# Substitutions in a minibinder against an ABM domain-containing protein

Target, a bacterial ABM domain-containing protein: MVIVYVKHFLNSEGLKYFNDAWFPDAVYKEISRQPGFIAATKSIDEKNGCGHVTVKFQDEETLTAWIKKPEHDVVDLLDPYRTQAYWKAARTSDEKIDQNSTALTWKQIEAKTPPASSCTYGT

Starting minibinder: STVLIIDNITPKENKEILKELEELKKIVPMNVVKLDDNTIIVITSSEEAKKIVRKLKKRYPNAFFIVEAD

This is the structural model for those sequences.
């Protein structure tokens, strides 16, 4: 079983969109149909401007297949609301956690079309 | 099992929480992962995750807690 934790940095309008439309309608509708999908949960940290997503898939193969699909590009719909020009994901399996509790690392993913206000973060 | 995420903690708070969770791990089945200096992931029972949140929320009011829905 693979667990993915995703963190999006969003303005207040973006957090409302994330919670009310993006996650339930754009994301969950597609991801819940994917082979290997088990569960997904959202949460909003309004104080710190973060949208959180947790995802469970049966294995790395089914998760990777979802990430490569065009339907996964719904993550780009958050781009106009980003306060950072990136988002972060970490993945783990329940089998590997018992062997090495420090094996997890964040993967930082550059947003395709972040707003100009977030583009002060250099490349 | 249930995923608990403890986010928005300082590096000092991270060390304190990890020390406490490693002691708790001796008597309660759980996996504890330091993701970075500001984020910890715990995998345990839903009941134990809720107990951890209630205790730590009082001590760390600026931390953000996510418990996976059952």
């Amino acid at each position: 079983m693979v667990i993915v934790y995703v963190k999006h940095f969003l303005n207040s309008e973006g957090l409302k969109y994330f919670n009310d439309a993006w996650f339930p309608d754009a994301v969950y509708k597609e991801i819940s149909r994917q082979p290997g999908f088990i569960a997904a949960t959202k949460s909003i940290d309004e104080k710190n401007g973060c949208g959180h997503v947790t995802v469970k898939f049966q294995d790395e193969e089914t998760l990777t297949a979802w990430i490569k699909k065009p339907e996964h590009d719904v993550v780009d719909l958050l781009d106009p609301y980003r306060t950072q020009a990136y988002w972060k994901a970490a993945r783990t399996s329940d089998e590997k956690i018992d062997q090495n509790s420090t094996a997890l690392t964040w993967k930082q993913i550059e947003a395709k079309t972040p707003p100009a206000s977030s583009c002060t973060y250099g490349t | 099992s249930t995923v608990l995420i403890i986010d928005n903690i300082t590096p000092k708070e991270n060390k304190e929480i990890l020390k406490e969770l490693e002691e708790l791990k001796k008597i309660v089945p759980m996996n504890v992962v330091k993701l970075d200096d500001n984020t910890i992931i715990v995998i345990t029972s839903s009941e134990e995750a809720k107990k951890i949140v209630r205790k730590l929320k009082k001590r760390y009011p600026n931390a953000f807690f996510i418990v996976e829905a059952d």

All structures and binding effects described here are computed predictions, not measurements.

1. Does changing the starting binder's Asp7 to Glu and Glu68 to Asp impair binding? Yes, predicted binding is severely impaired. Originally, Asp7 forms a salt bridge with target Lys7, and Glu68 forms one with target Lys56. The variant cannot be placed reliably on the target. Both charges are conserved, so side-chain length may matter, but neither substitution can be singled out. The starting design remains the reference, the best design so far.

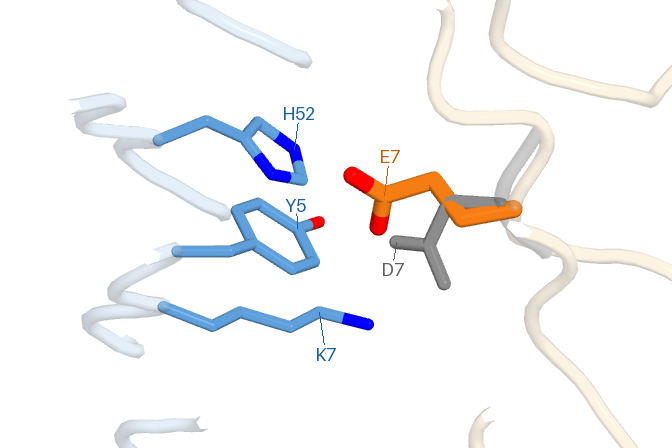
Asp7 to Glu, overlaid on the earlier pose, with the old side chain gray, the new one orange, and target Tyr5, Lys7 and His52 blue. Here and below, any dashes link polar atoms that lie close in one sampled model; the text follows the consensus of the predictions, so the two can differ.

2. Do Lys34 to Asn and Ile43 to Leu make binding tighter, looser or the same? Tighter, by prediction. Position 34, on the binder's second strand, has no lasting target contact with either side chain. On the third strand, Ile43 only grazes target Ile3 and Ile97, whereas Leu43 rests against target Ile3 and Asp94. The pairing leaves the credit unassigned, and both substitutions enter the reference.

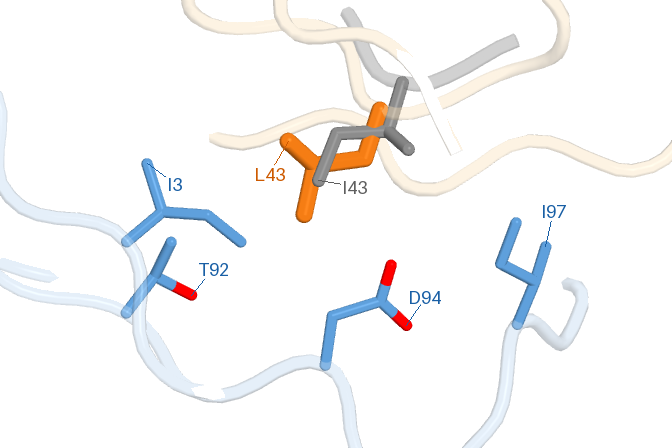
Ile43 to Leu, with target Ile3, Thr92, Asp94 and Ile97.

3. Would Asn34 to Ala make the binder hold the target any differently? Yes, it is expected to bind more weakly. Neither side chain touches the target consistently. Elsewhere, binder Leu35 loses target Thr105 and binder Asn62 gains a hydrogen bond to target Lys47, but these shifts offer no clear explanation. Asn34 stays.

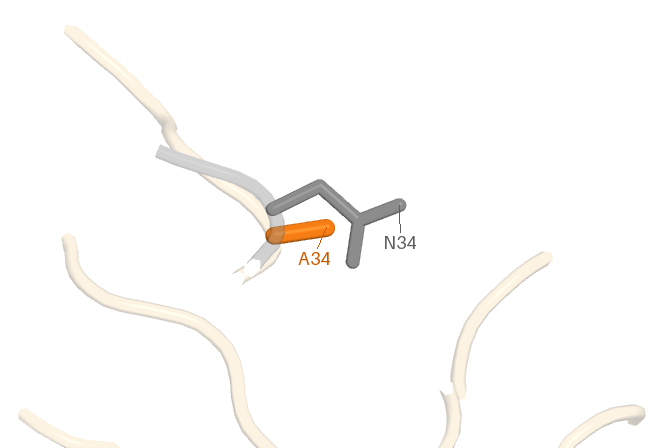
Asn34 to Ala, with no target residue near enough to draw.

4. Would a variant with Asp36 to Glu and Glu68 to Phe be preferred over the reference? Yes, it is predicted to bind better. Asp36, in a loop, contacts only target Trp106. Glu36 also lies against target Thr105 and makes a backbone-to-backbone hydrogen bond with target Leu104, as binder Asn34 now does too. On the fourth strand, Phe68 gives up the salt bridge but covers target Ala39, Ala40, Thr41, Thr54 and Lys56, whose methyl and methylene groups plausibly suit a ring. Either substitution could be responsible, and both are carried forward.

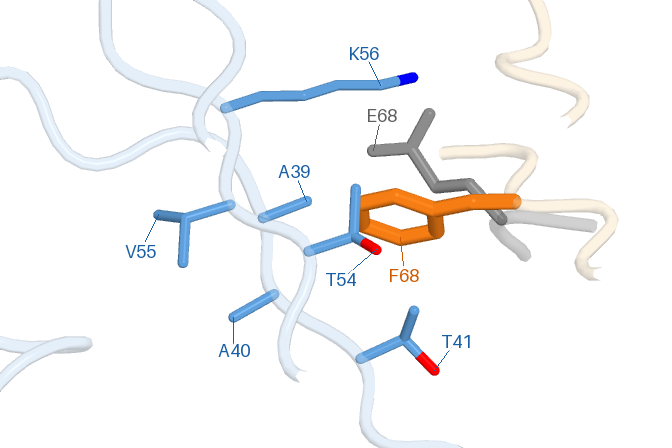
Glu68 to Phe, with target Ala39, Ala40, Thr41, Thr54 and Lys56.

5. Do Ile66 to Val and Phe68 to Pro impair binding? Yes, modelled binding falls sharply. Ile66 sits against target Tyr5, Ser43 and His52, while the shorter Val merely brushes target Ser43 and Thr54. Pro68 reduces the ring's broad coverage to a faint touch on target Thr41. Lost packing is a likely cause, and proline, lacking a backbone NH, may also disturb the fourth strand. Neither is kept.

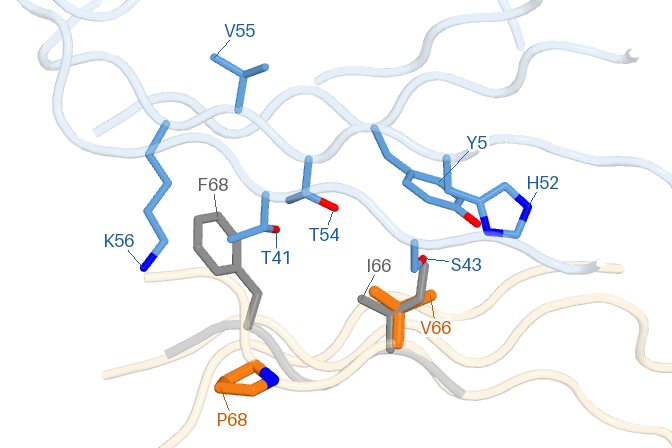
Ile66 to Val and Phe68 to Pro, with target Tyr5, Thr41, Ser43, His52 and Thr54.

6. What is the verdict on returning Leu43 to Ile: tighter, looser or the same? Tighter, in the model. Leu's packing against target Ile3 and Asp94 gives way to glancing contacts with target Ile3, Tyr5, Thr92 and Ile97. Meanwhile, binder Asp7 settles against target His52 and binder Asn8 against target Asn48, although some packing on target Tyr5 and Lys7 goes. The benefit may therefore be indirect, and it hints that Asn34 drove the gain in variant 2. Ile43 joins the reference.

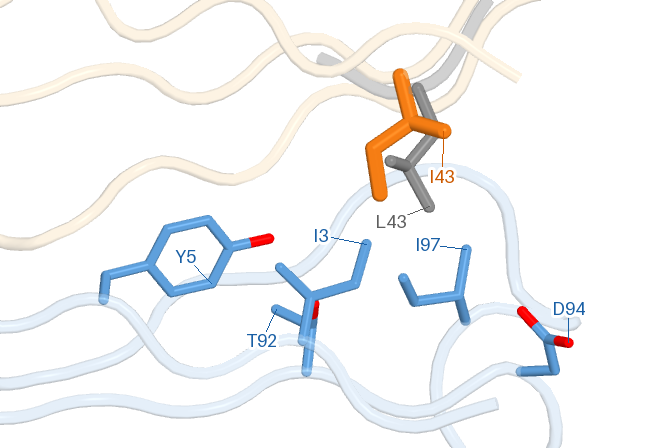
Leu43 to Ile, with target Ile3, Tyr5, Thr92, Asp94 and Ile97.

7. Would Phe68 to Asn change how well the binder binds? Yes, the computed binding is weaker. Asn hydrogen-bonds to target Thr41 and Thr54 but gives up the ring's packing across that patch, and binder Ile5 loses target Thr54. Burying this surface appears to be worth more than pairing with its hydroxyl groups, so Phe68 remains.

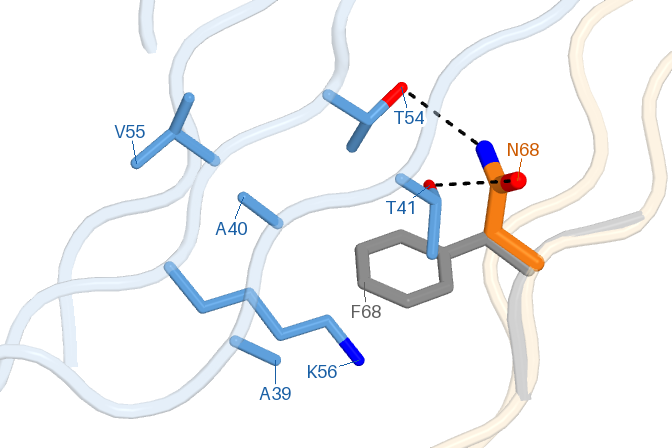
Phe68 to Asn, with target Ala39, Ala40, Thr41, Thr54 and Lys56.

8. Would Ser1 to Gln with Glu36 to Asp be preferred for engaging the target? No, the reference is predicted to bind far better. Gln1 keeps the backbone hydrogen bond that Ser1 makes to target Lys56. Asp36 still contacts target Trp106 but loses the backbone pairing with target Leu104 and the packing on target Thr105. This points to the shorter acid, without isolating it.

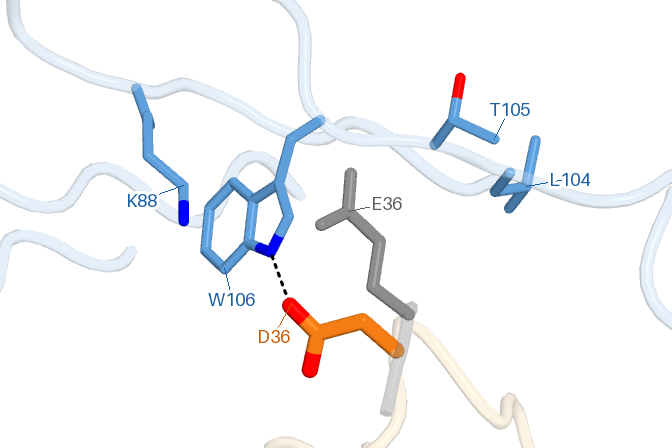
Glu36 to Asp, with target Lys88, Leu104, Thr105 and Trp106.

9. Does Glu36 to Asn impair binding? Yes, it is predicted to. The loop's hold on target Leu104, Thr105 and Trp106 is replaced by fleeting contact with target Trp87 and Gln108, and the binder shifts position. Asn is both shorter and uncharged, so either difference could matter. Glu36, which seems to help anchor the pose, is retained.

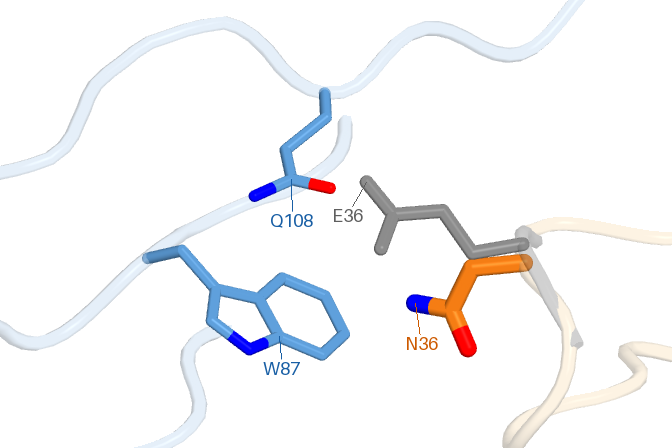
Glu36 to Asn, with the old binder overlaid on the new pose beside target Trp87 and Gln108.

10. With Asp7 to Phe and Val33 to Trp, is binding tighter, looser or the same? Looser, as modelled. On the first strand, Phe7 lies against target Asp45 and His52 but forfeits the salt bridge to target Lys7 and the hydrogen bond to target His52. Trp33 keeps Val's contacts with target Thr92 and Leu104 and adds target Ile97 and Thr102. The extra packing may not repay the lost polar bonds, though either substitution could be at fault.

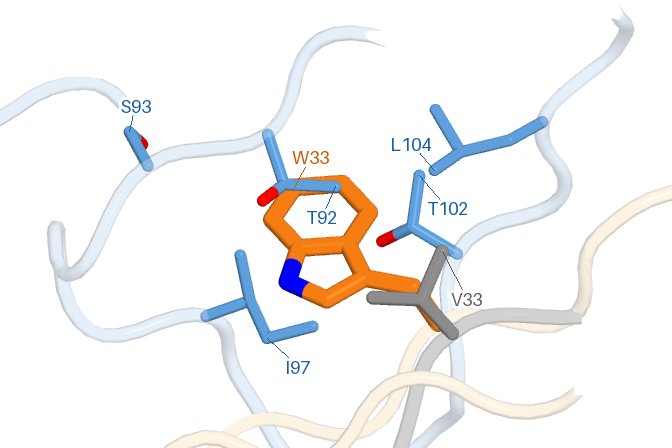
Val33 to Trp, with target Thr92, Ile97, Thr102 and Leu104.

11. Would Leu35 to Gln leave binding any different from the reference? Yes, the prediction is weaker binding. Leu35, on the second strand, nestles among target Ala90, Leu104, Thr105 and Trp106, of which Gln retains only Ala90 and Leu104. A polar amide is probably a poor match for this largely nonpolar site. Binder Asp7 also moves from target His52 to target Tyr5.

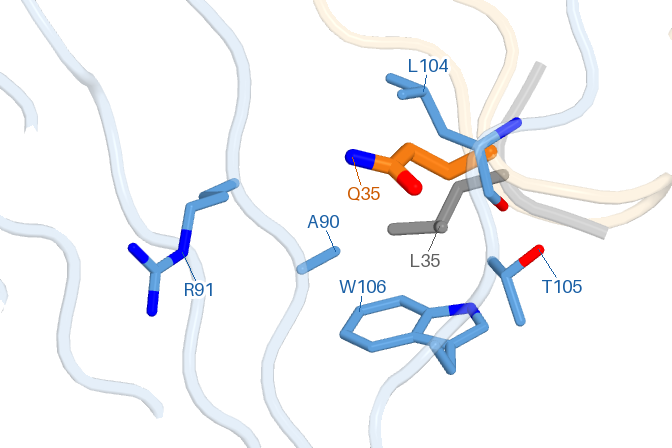
Leu35 to Gln, with target Ala90, Leu104, Thr105 and Trp106.

12. Would a variant combining Leu35 to Met and Glu36 to Leu be preferred? No, the reference has much better computed binding. Met35 lies against target Tyr5 and Ala90, and Leu36 against target Lys88. Both positions let go of target Leu104, Thr105 and Trp106, including the hydrogen bonds made by Glu36. Their separate effects are unknown, but hydrophobicity alone seems insufficient here.

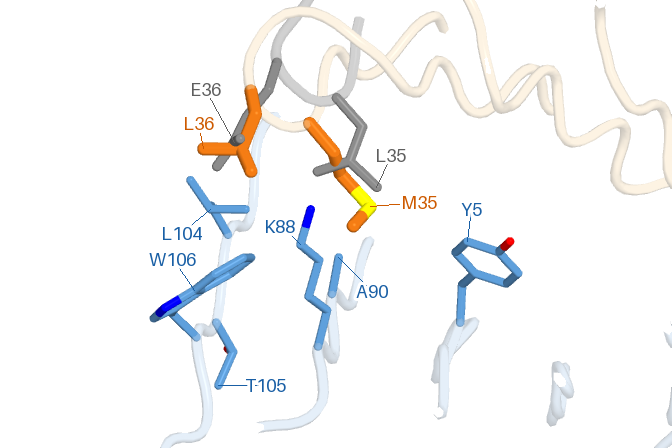
Leu35 to Met and Glu36 to Leu, with target Tyr5, Lys88, Ala90, Leu104 and Trp106.

13. Does Asn34 to Glu impair binding? Yes, the model has it binding less well. Both residues pair through their backbones with target Thr102 and Leu104. Binder Asp37 gains a salt bridge to target Lys88, while binder Asp7 loses its hydrogen bond to target His52. The local contacts do not account for the preference for Asn.

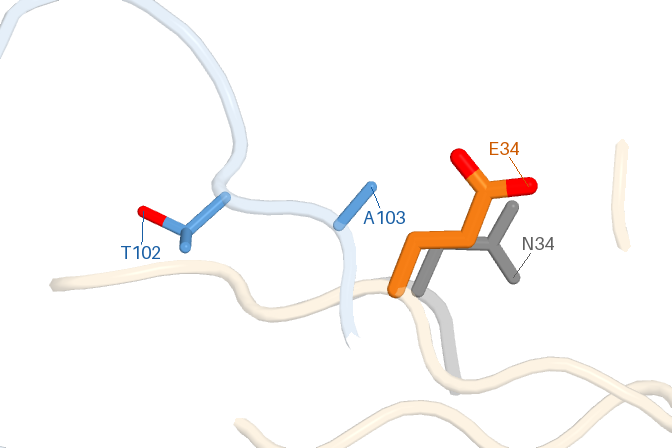
Asn34 to Glu, with target Thr102 and Ala103.

14. What is the verdict on Asn8 to Asp with Phe64 to Glu: tighter, looser or the same? Far looser by prediction, with no dependable bound arrangement. In the reference, loop residue Asn8 touches target Asn48, and Phe64, on the fourth strand, covers target Ser43, Ile44, Asp45 and His52. Removing the ring and adding negative charges near target Asp45 could each contribute.

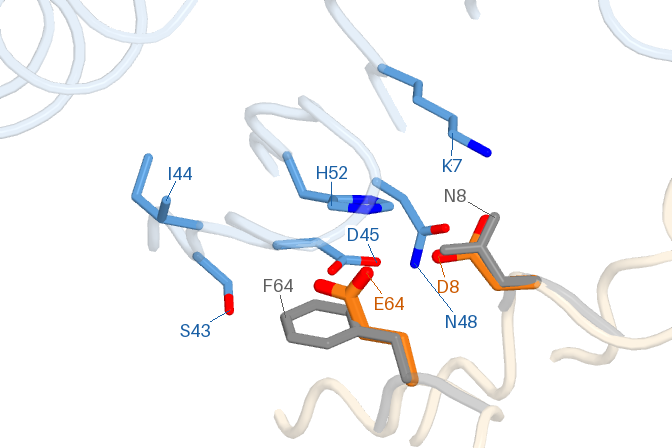
Asn8 to Asp and Phe64 to Glu, overlaid on the earlier pose, with target Ser43, Ile44, Asp45, Asn48 and His52.

15. Would Asp7 to Asn and Asp70 to Pro make the binder bind any differently? Yes, more weakly, according to the prediction. Asn7 hydrogen-bonds to target Tyr5 and Lys7 but lacks Asp's salt bridge and its contact with target His52. At the binder's end, Pro70 replaces a salt bridge to target Lys56 with a backbone hydrogen bond. Lost charge pairing at either site is a plausible cause.

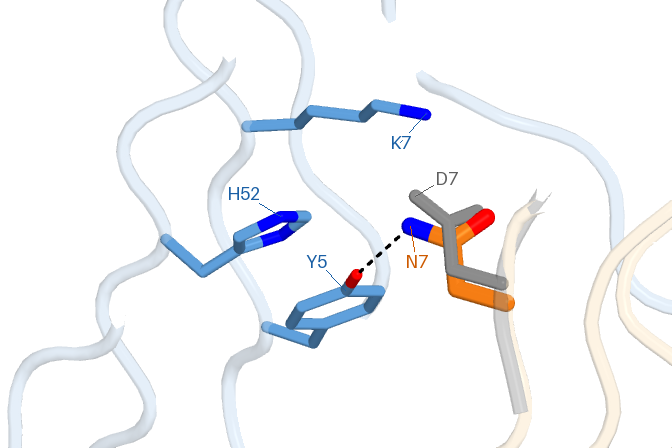
Asp7 to Asn, with target Tyr5, Lys7 and His52.

16. Would Asn8 to Asp with Asn34 to Leu be preferred over the reference? No, the reference is expected to bind far better. Asp8 gains a hydrogen bond to target Asn48 but puts its charge near target Asp45, and binder Asp7 loses target His52. Leu34 preserves the backbone pairing. Repulsion would fit variant 14 as well, but Ala and Glu at position 34 each cost something alone, so Leu may share the blame.

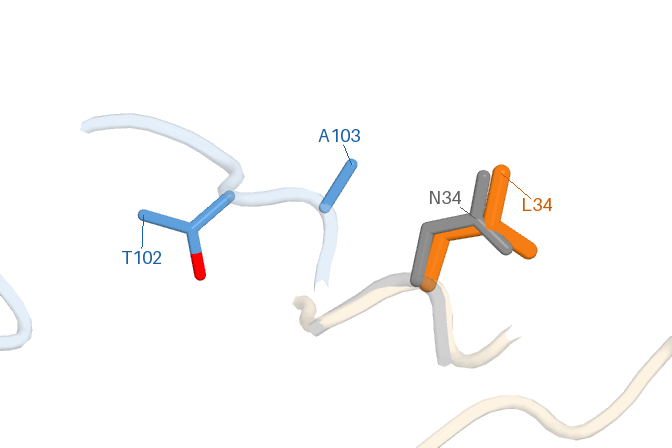
Asn34 to Leu, with target Thr102 and Ala103.

17. Does Ile5 to Leu impair binding? No, predicted binding is essentially intact. Ile5, on the first strand, contacts target Tyr5 and Thr54, and Leu keeps only the tyrosine. A similarly sized aliphatic group against that ring appears sufficient. With no clear gain, the reference keeps Ile5.

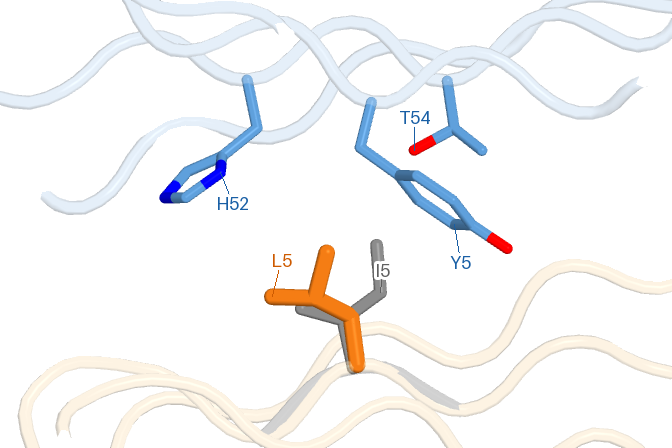
Ile5 to Leu, with target Tyr5, His52 and Thr54.

18. Is binding tighter, looser or the same after Ile41 to Val? About the same, as computed. Both side chains reach target Tyr5 from the third strand, suggesting that Ile's extra carbon is dispensable. Binder Lys25 loses its packing against target Asn100 at no evident cost. The reference is unchanged.

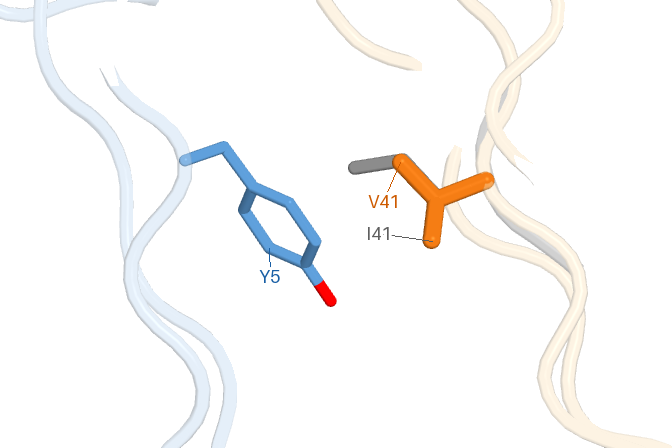
Ile41 to Val, with target Tyr5.

19. Would Asn38 to Tyr and Thr39 to Phe alter binding? Yes, it is predicted to weaken. Loop residue Asn38 only skims target Trp106, whereas Tyr38 leans on target Tyr5 and Ala90. However, Phe39 loses Thr's packing against target Trp106 and finds no steady replacement. The pose shifts and binder Asp7 leaves target His52, perhaps because one or both rings are too bulky. Neither is adopted.

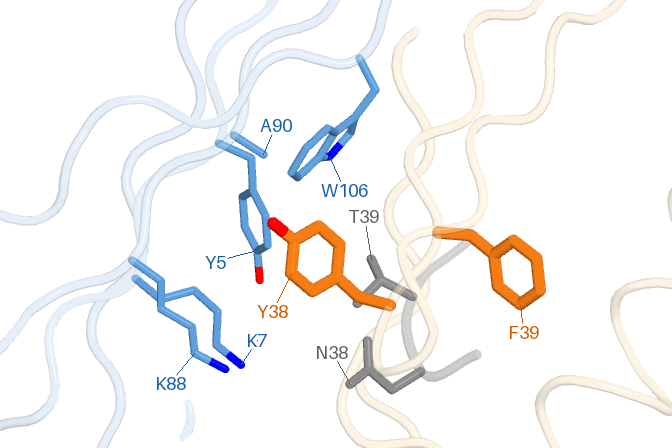
Asn38 to Tyr and Thr39 to Phe, with target Tyr5, Lys7, Lys88, Ala90 and Trp106.

The best design overall is variant 6, predicted to bind far better than the start. It carries Lys34 to Asn, Asp36 to Glu and Glu68 to Phe, with Ile43 restored.

Final sequence: STVLIIDNITPKENKEILKELEELKKIVPMNVVNLEDNTIIVITSSEEAKKIVRKLKKRYPNAFFIVFAD

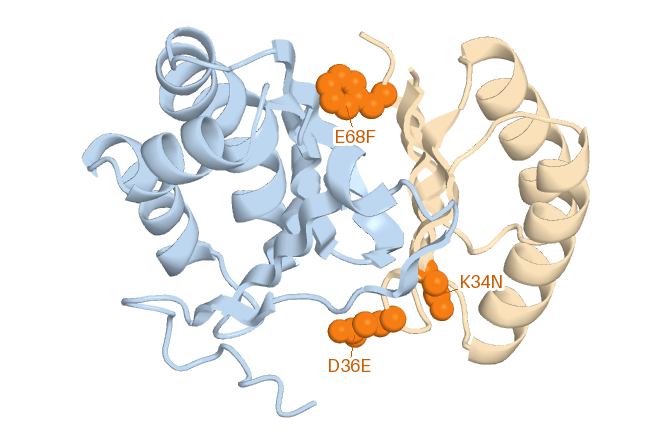
The final complex, with the target pale blue, the binder pale orange and side chains that differ from the start as orange spheres.

The predictions favor a binder whose second strand and following loop pair with the target's backbone at Thr102 and Leu104. There, binder position 34 does best as Asn, for unclear reasons, 35 as a nonpolar Leu against target Ala90, Leu104 and Trp106, and 36 as Glu alongside target Thr105 and Trp106. On the fourth strand they favor an aromatic ring at 68, over the target's alanine and threonine patch.

Paired substitutions suggest, less firmly, keeping hydrophobic Phe64 and Ile66 against target Ser43 and His52, and acids at binder positions 7 and 70 opposite target Lys7 and Lys56. Binder positions 5 and 41 tolerate modest aliphatic changes around target Tyr5. The predictions disfavor Gln at 35, shorter side chains at 36 and loss of the ring at 68, along with variants that put an acid at 8 or 64 near target Asp45, or bulky rings at both 38 and 39.